# A nanobody against a thermonuclease family protein

The nanobody covers a patch of helices and adjoining loops on a thermonuclease family protein from Bacillaceae. This surface is rich in acidic side chains, with exposed backbone and a few hydrophobic residues among them. All structures and outcomes here are computational predictions, and none comes from an experiment.

Target sequence: MFSLLDVNKFSVKVTDVIDGDTFVGDINIFPFNITLVNQHFRVFGVDTPERNEEGYHEATEFTAHHIEGKELTVKIIEKDAFGRWLTTVMLDENVTLNDLLLREGLAVNWSKGHGKAKKKVEV

Starting nanobody: EVQLLESGGGEVQPGGSLRLSCAASGFTVSDNRMSWYRQAPGKQREWVSTILRTGFPTYAESVKGRFTISRDNAKNTLYLQMSSLRAEDTAVYYCAKLKGPGGFGRFGSDYHYWGQGTLVTVKP

Folding the sequences together gives this model.
Amino acid sequence: MFSLLDVNKFSVKVTDVIDGDTFVGDINIFPFNITLVNQHFRVFGVDTPERNEEGYHEATEFTAHHIEGKELTVKIIEKDAFGRWLTTVMLDENVTLNDLLLREGLAVNWSKGHGKAKKKVEV
Amino acid sequence: EVQLLESGGGEVQPGGSLRLSCAASGFTVSDNRMSWYRQAPGKQREWVSTILRTGFPTYAESVKGRFTISRDNAKNTLYLQMSSLRAEDTAVYYCAKLKGPGGFGRFGSDYHYWGQGTLVTVKP
């Protein structure tokens, strides 16, 4: 159940899945009945394989299975340097796409700007 | 020690079916992401299908709808049921235990565990 005071939560109709951590959709700005179309989204805190890397298809198919063509709630954190909305993608009351990608071993943890090696995530 | 032994390959007519098996030892199949890959003569090894630890199956677009990945936890064995086979499916098929996300490239160890392969030939 989402509170009416949760100003960083938005309804998004997912129209295209680019890869495991990147998708396109339309944001509905509820109070004003405004739709921002063709917006690009990045799943916060995770990094999935790129198109020419092993695991790309597994992660992309998994993400598409969960979100493609669906209307779902996202928590928008900020816009990144590439113009994408950094988001937590809500699948159920206590389930996020962000966590599922990590649990399935389809993604590694990602953090901006640290420069230190990260440990591999194995589940 | 991790070991993977593929079987079930052979010759088949176009439109036919085969079931490949991968008997595993040294680890539990259901605790791991398991994959099938194939390599046609003169080509690079290509991904065919992965079953996730939860049992969620994924498929390359070229085989979706024709191939089914599954496992039998009691036998510690991975399967690939192939149907509607085509000449382009001719390849050596490899079972793999995946160690990390993606495997190769920026995420991965270059060292998945591989079996020796089983040859599937679809006659013209």

Numbering is sequential along each chain and follows no antibody scheme. At the start, the nanobody's CDR2 loop and nearby framework lie against the target helix carrying Glu58, Glu61 and Phe62, and CDR2 also reaches target Glu104. CDR3 spans the target loops around Asp47 to Glu54 and Leu106 to Val108.

Each step is compared with the parent sequence, meaning the best design so far. Its mutations are carried forward only if they improve on that parent.

## CDR3 and the target loops

Step 1 makes F104Y+H112Y in CDR3, and the modelled interface deteriorates. In the parent, binder Phe104 and His112 both rest against target Glu54, and the histidine also hydrogen bonds to it. Tyrosine is longer than either and may fit poorly around this glutamate, but the variant cannot be placed reliably on the target, so its contacts are unknown.

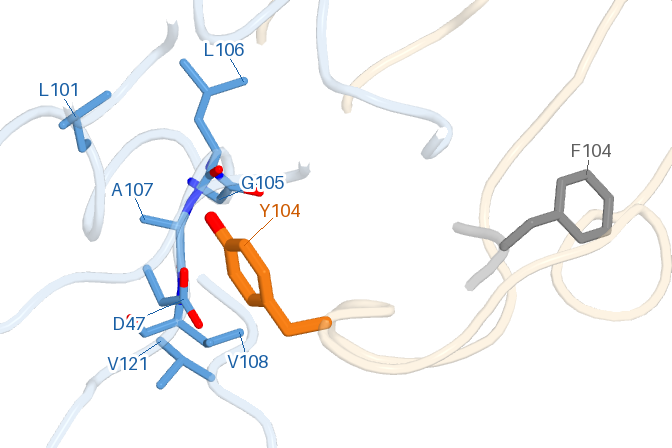
F104Y overlaid on the parent pose, with the old side chain gray, the new one orange, and target residues including Asp47, Leu106 and Val108 blue. Dashes in these pictures mark polar contacts in a single prediction; the description keeps to bonds found in a majority of the models.

In step 2, P101K+G102P is predicted to destabilize the complex. Binder Pro101 lies on the nonpolar target stretch of Leu106, Ala107 and Val108, while binder Gly102 has no lasting contact. The variant has no dependable pose. Lysine may be unwelcome on that nonpolar patch, and proline in place of glycine may restrict how the loop turns.

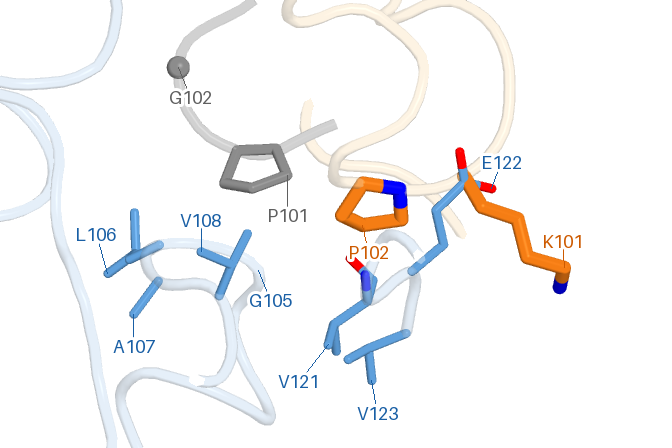
P101K+G102P overlaid on the parent pose, near target Gly105 to Val108 and Val121.

## CDR2 and the target helices

Step 3, T58K+F104L, is a predicted loss. Binder Thr58 in CDR2 sits against target Glu58 and Glu61, where a lysine might seem a natural partner, yet no convincing complex emerges. The site may prefer a compact side chain, or CDR3 may miss its aromatic ring against target Glu54.

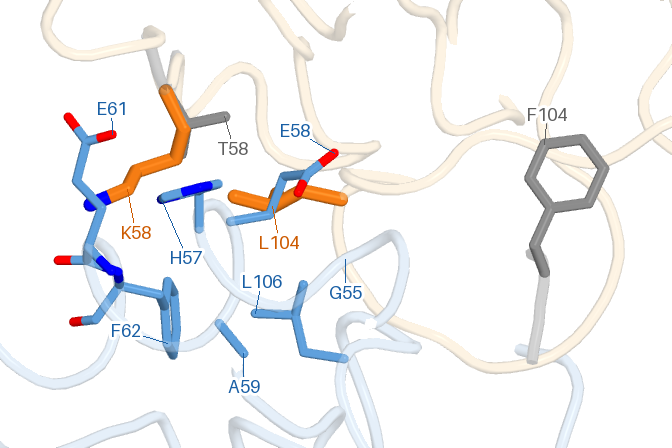
T58K+F104L overlaid on the parent pose, with target His57, Glu58, Glu61 and Phe62.

F56N+G105A, in step 4, is expected to reduce affinity. Binder Phe56 packs against target Phe62 and His65, whereas the binder's Gly105 in CDR3 has no consistent partner. The variant's placement is uncertain, but a small polar asparagine is probably a poor substitute for a ring lying against other rings.

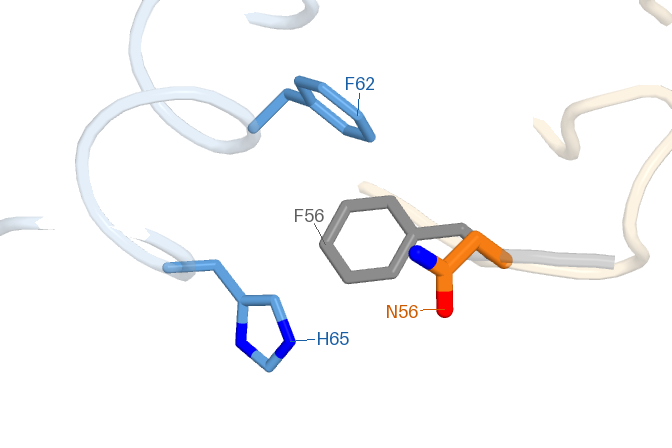
F56N overlaid on the parent pose beside target Phe62 and His65.

With R53P+T54D in step 5, the modelled interface deteriorates. Binder Arg53 hydrogen bonds to the backbone of target Arg103, and binder Thr54 both touches and hydrogen bonds to target Glu104. The new contacts cannot be read with confidence. Proline has no donor to replace the arginine's, and aspartate would bring a negative charge next to a glutamate, a likely source of repulsion.

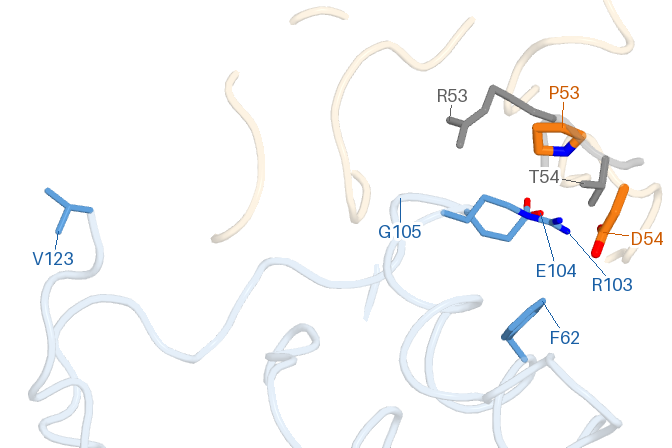
R53P+T54D with target Phe62, Arg103 and Glu104.

Step 6 introduces L52Y+G100Q and is predicted to destabilize the complex. Binder Leu52 nestles among target Phe62, Glu104 and Leu106, while Gly100 of CDR3 only grazes target Gly105. No reliable pose results. Tyrosine may be too bulky for the leucine's niche, or glutamine may cost CDR3 some useful flexibility.

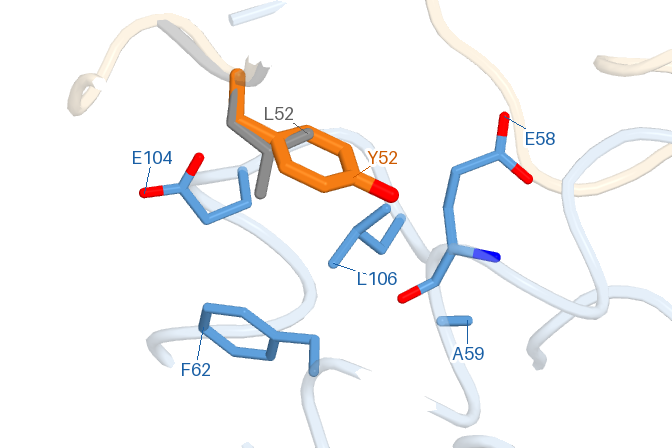
L52Y overlaid on the parent pose among target Glu58, Phe62, Glu104 and Leu106.

## The target segment from Glu104 to Val108

In step 7, R53P+P101F improves the modelled interface and becomes the parent sequence. Binder Phe101 keeps the proline's contacts with target Leu106, Ala107 and Val108 and extends to Gly105 and Val121. Binder Pro53 gives up the bond to target Arg103 and just brushes Glu104.

The pose shifts, so that the backbone of binder Thr54 bonds to target Glu104 and binder Phe107 meets target Glu53. Binder Tyr59 loses its backbone bond to target Glu61, and binder Arg106 loses its bond to target Thr48 and its packing on Glu53. Wider nonpolar coverage plausibly helps, though neither mutation is tested alone. Since R53P is tolerated here, T54D becomes the likelier problem in step 5.

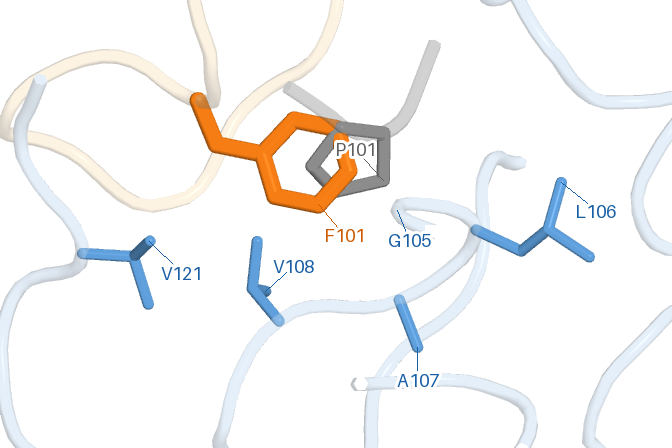
P101F with target Gly105 to Val108 and Val121, the old binder overlaid on the new pose.

Step 8, R33K+T58H, brings a large predicted loss. Arg33 in CDR1 hydrogen bonds to the backbone of target Gly105, and binder Thr58 still lies against target Glu58 and Glu61. The variant finds no clear position. Lysine keeps the charge but lacks arginine's reach and flat array of donors, and histidine may crowd the helix.

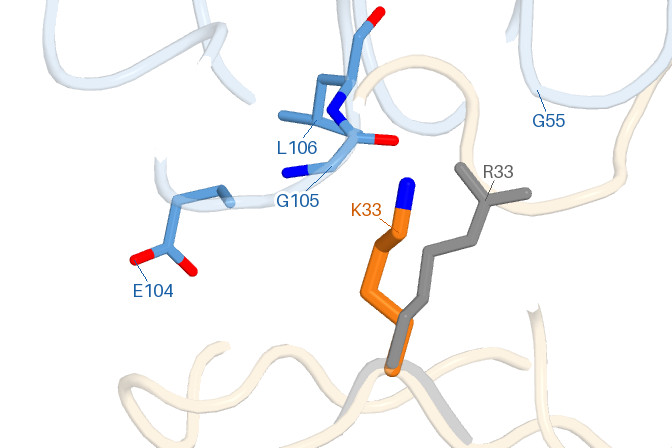
R33K overlaid on the parent pose near target Gly55, Glu104, Gly105 and Leu106.

## Around target Glu58, Glu61 and Phe62

F56Y+R106Y, in step 9, is expected to reduce affinity sharply. Binder Phe56 now contacts target Glu61, Phe62 and His65, while Arg106 of CDR3 has no persistent partner. Without a trustworthy pose, the contacts do not explain so large an effect, although the added hydroxyl or the lost positive charge could contribute.

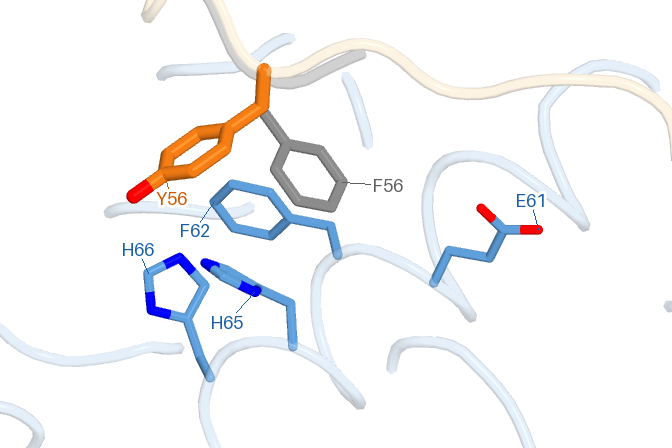
F56Y overlaid on the parent pose beside target Glu61, Phe62, His65 and His66.

Step 10 makes T50E+L52R in CDR2, and the modelled interface deteriorates badly. Binder Thr50 hydrogen bonds to target Glu58, so a glutamate there would face a like charge. Arginine in place of binder Leu52 would push a charged group toward target Phe62 and Leu106. Either could explain why no credible complex is found.

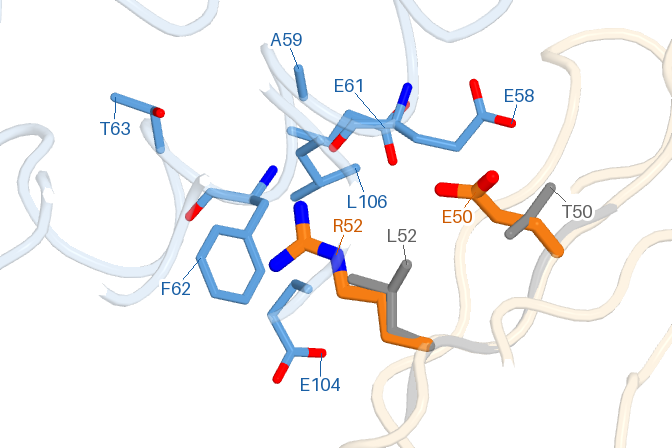
T50E+L52R overlaid on the parent pose, with target Glu58, Phe62, Glu104 and Leu106.

In step 11, T58R+F101R is predicted to destabilize the complex strongly. It replaces the threonine against target Glu58 and Glu61 and the ring covering target Gly105 to Val108, leaving the pose unresolved. As with the earlier lysines, long cationic side chains seem ill suited to these positions, despite the acidic surface.

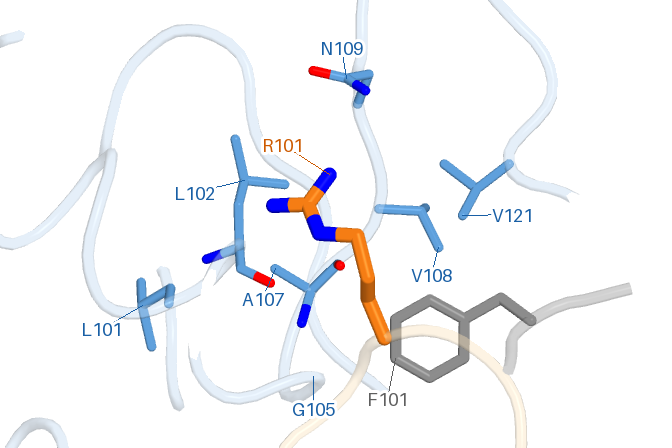
F101R overlaid on the parent pose near target Ala107, Val108, Asn109 and Val121.

## CDR3 beside target Gly105

Step 12, K99L+G105V, gives a predicted loss. Binder position 99 makes no steady contact as either lysine or leucine. The binder's Gly105 lightly touches target Val108, but valine holds no such contact, and the pose shifts. The cause may be indirect, since a branched valine allows fewer loop shapes than glycine.

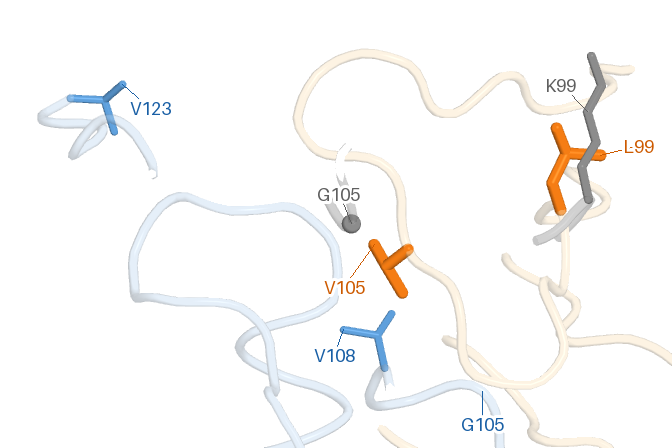
K99L+G105V with target Gly105, Val108 and Val123.

L98Y+F101M, in step 13, is expected to enhance affinity, and both mutations pass into the parent sequence. Binder Leu98 hardly reaches target Gly105, whereas Tyr98 packs against it. Glycine leaves its backbone exposed, which offers a good seat for a flat ring. Binder Met101 keeps none of the phenylalanine's steady contacts, so that packing appears dispensable here. The tyrosine is a plausible source of the gain, but its effect is not isolated.

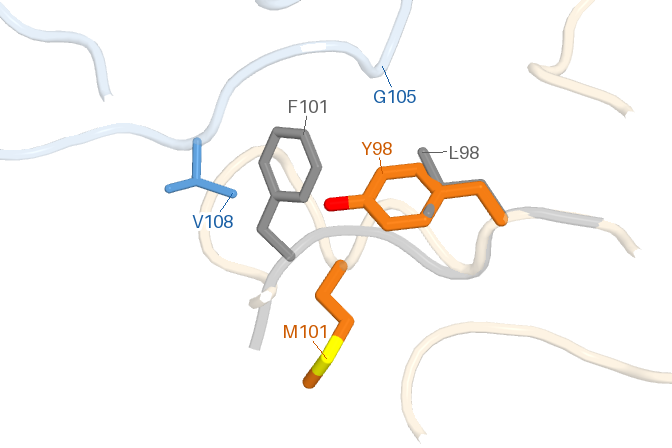
L98Y+F101M with target Gly105 and Val108, the old binder overlaid on the new pose.

## CDR2 beside target Glu104

With P53L+F104W in step 14, the modelled interface deteriorates greatly. Binder Pro53 by now packs against target Glu104, which leucine only skims. Binder Phe104 rests on target Asn109, while tryptophan makes just glancing contact with Pro49 and Val108. Elsewhere, binder Tyr37 and Phe56 lose their packing on target Glu54 and Glu61 respectively, and binder Thr54 loses its backbone bond to Glu104. The larger side chains seem to loosen the fit well beyond their own sites.

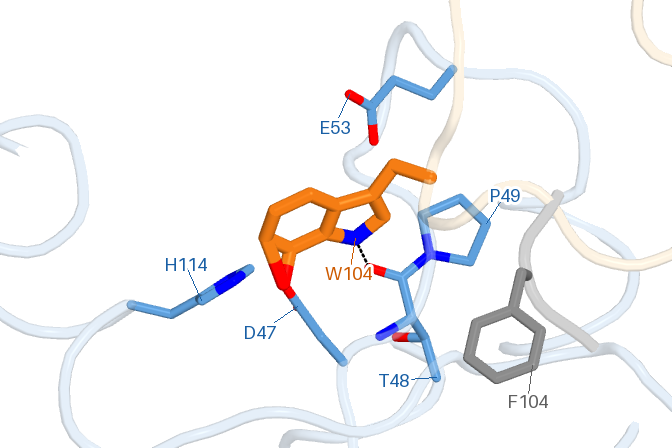
F104W near target Asp47, Pro49 and Glu53, the old binder overlaid on the new pose.

Step 15, L52Y+R106L, is a large predicted loss. Binder Leu52 remains among target Phe62, Glu104 and Leu106, and binder Arg106 scarcely touches target Val108. The variant cannot be positioned with confidence. Every replacement of Leu52 accompanies a loss, which suggests a snug hydrophobic site, though removing a positive charge may matter too.

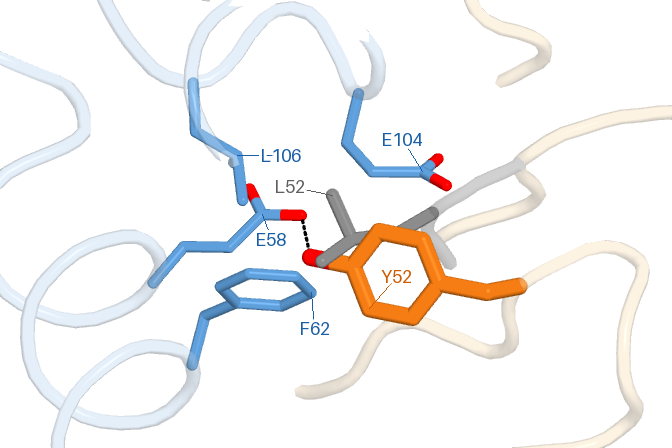
L52Y with target Glu58, Phe62, Glu104 and Leu106.

In step 16, T54S+M101L is predicted to stabilize the complex substantially and becomes the parent sequence. Binder Ser54 keeps the backbone and side-chain hydrogen bonds to target Glu104, without threonine's packing. Binder Leu101, like methionine, has no steady contact, while binder Phe107 gains packing on target Ala107. The loops may settle more comfortably, but these modest changes do not account for the size of the gain.

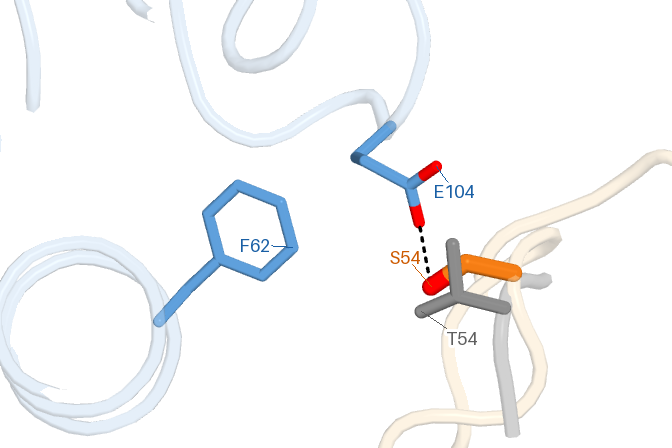
T54S beside target Phe62 and Glu104.

## The tip of CDR3

Step 17 makes G103W+Y111A and is expected to reduce affinity. The backbone of binder Gly103 hydrogen bonds with target Asn109, whereas tryptophan merely grazes Lys120. Binder position 111 has no regular contact before or after. As the pose shifts, binder Arg106 gains salt bridges to target Asp47 and Glu53, and binder Phe107 leaves Asp47. The new ion pairs apparently fail to make up for the close backbone approach that glycine allows.

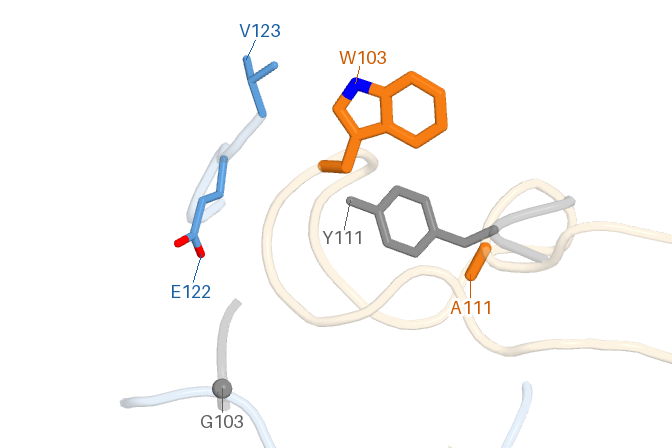
G103W+Y111A with target Glu122 and Val123, the old binder overlaid on the new pose.

With R33N+F104W in step 18, the modelled interface deteriorates severely. In this parent, binder Arg33 forms a salt bridge with target Glu54 as well as its bond to the Gly105 backbone, and binder Phe104 lies against target Lys119 and Lys120. The variant has no reliable pose. Asparagine is neutral and probably too short for the arginine's role, and tryptophan may fit poorly, as step 14 also suggests.

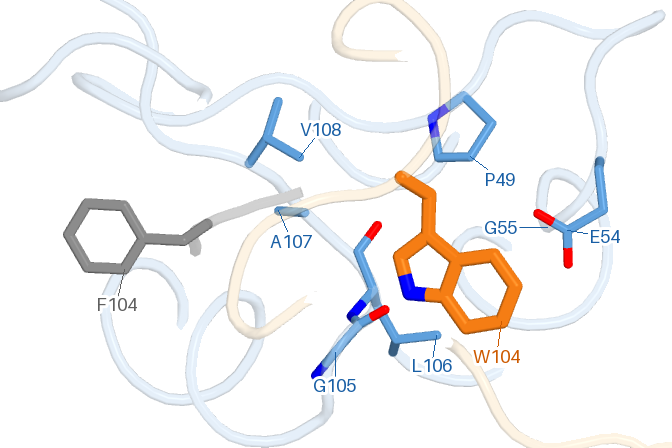
F104W overlaid on the parent pose near target Pro49, Glu54 and Val108.

## The whole interface

The best design is that of step 16, which carries R53P+T54S+L98Y+P101L relative to the start. Its interface is confidently modelled and represents a large predicted gain.

Final nanobody: EVQLLESGGGEVQPGGSLRLSCAASGFTVSDNRMSWYRQAPGKQREWVSTILPSGFPTYAESVKGRFTISRDNAKNTLYLQMSSLRAEDTAVYYCAKYKGLGGFGRFGSDYHYWGQGTLVTVKP

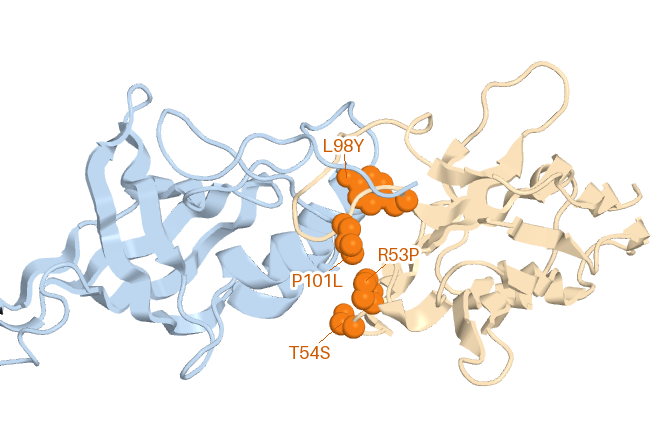
The final complex, with the target pale blue, the binder pale orange and the side chains that differ from the start as orange spheres.

Because the mutations come in pairs, preferences at single positions are inferences. On the target helices, the predictions favor an aliphatic Leu52 and an aromatic Phe56 from the binder around target Phe62, with compact Thr50 and Thr58 against target Glu58. Binder Pro53 and a small hydroxyl side chain at 54 suit target Glu104. Framework residues Tyr37, Trp47 and Lys64, never varied, meet target Glu54, Glu58 and Glu61 respectively.

On the target loops, the predictions favor binder Arg33 linking target Glu54 and Gly105, with binder His112 on that glutamate and Tyr98 over that glycine. CDR3 does best with Gly103 beside target Asn109, phenylalanines at 104 and 107, and a hydrophobic residue at 101, even without a steady contact there.

The predictions disfavor acidic residues at binder positions 50 and 54, long cationic ones at 52, 58 and 101, shorter substitutes for Arg33, larger rings at 104, and replacement of the CDR3 glycines tested. Acidic as this surface is, they favor close fit and well-placed hydrogen bonds over added positive charge.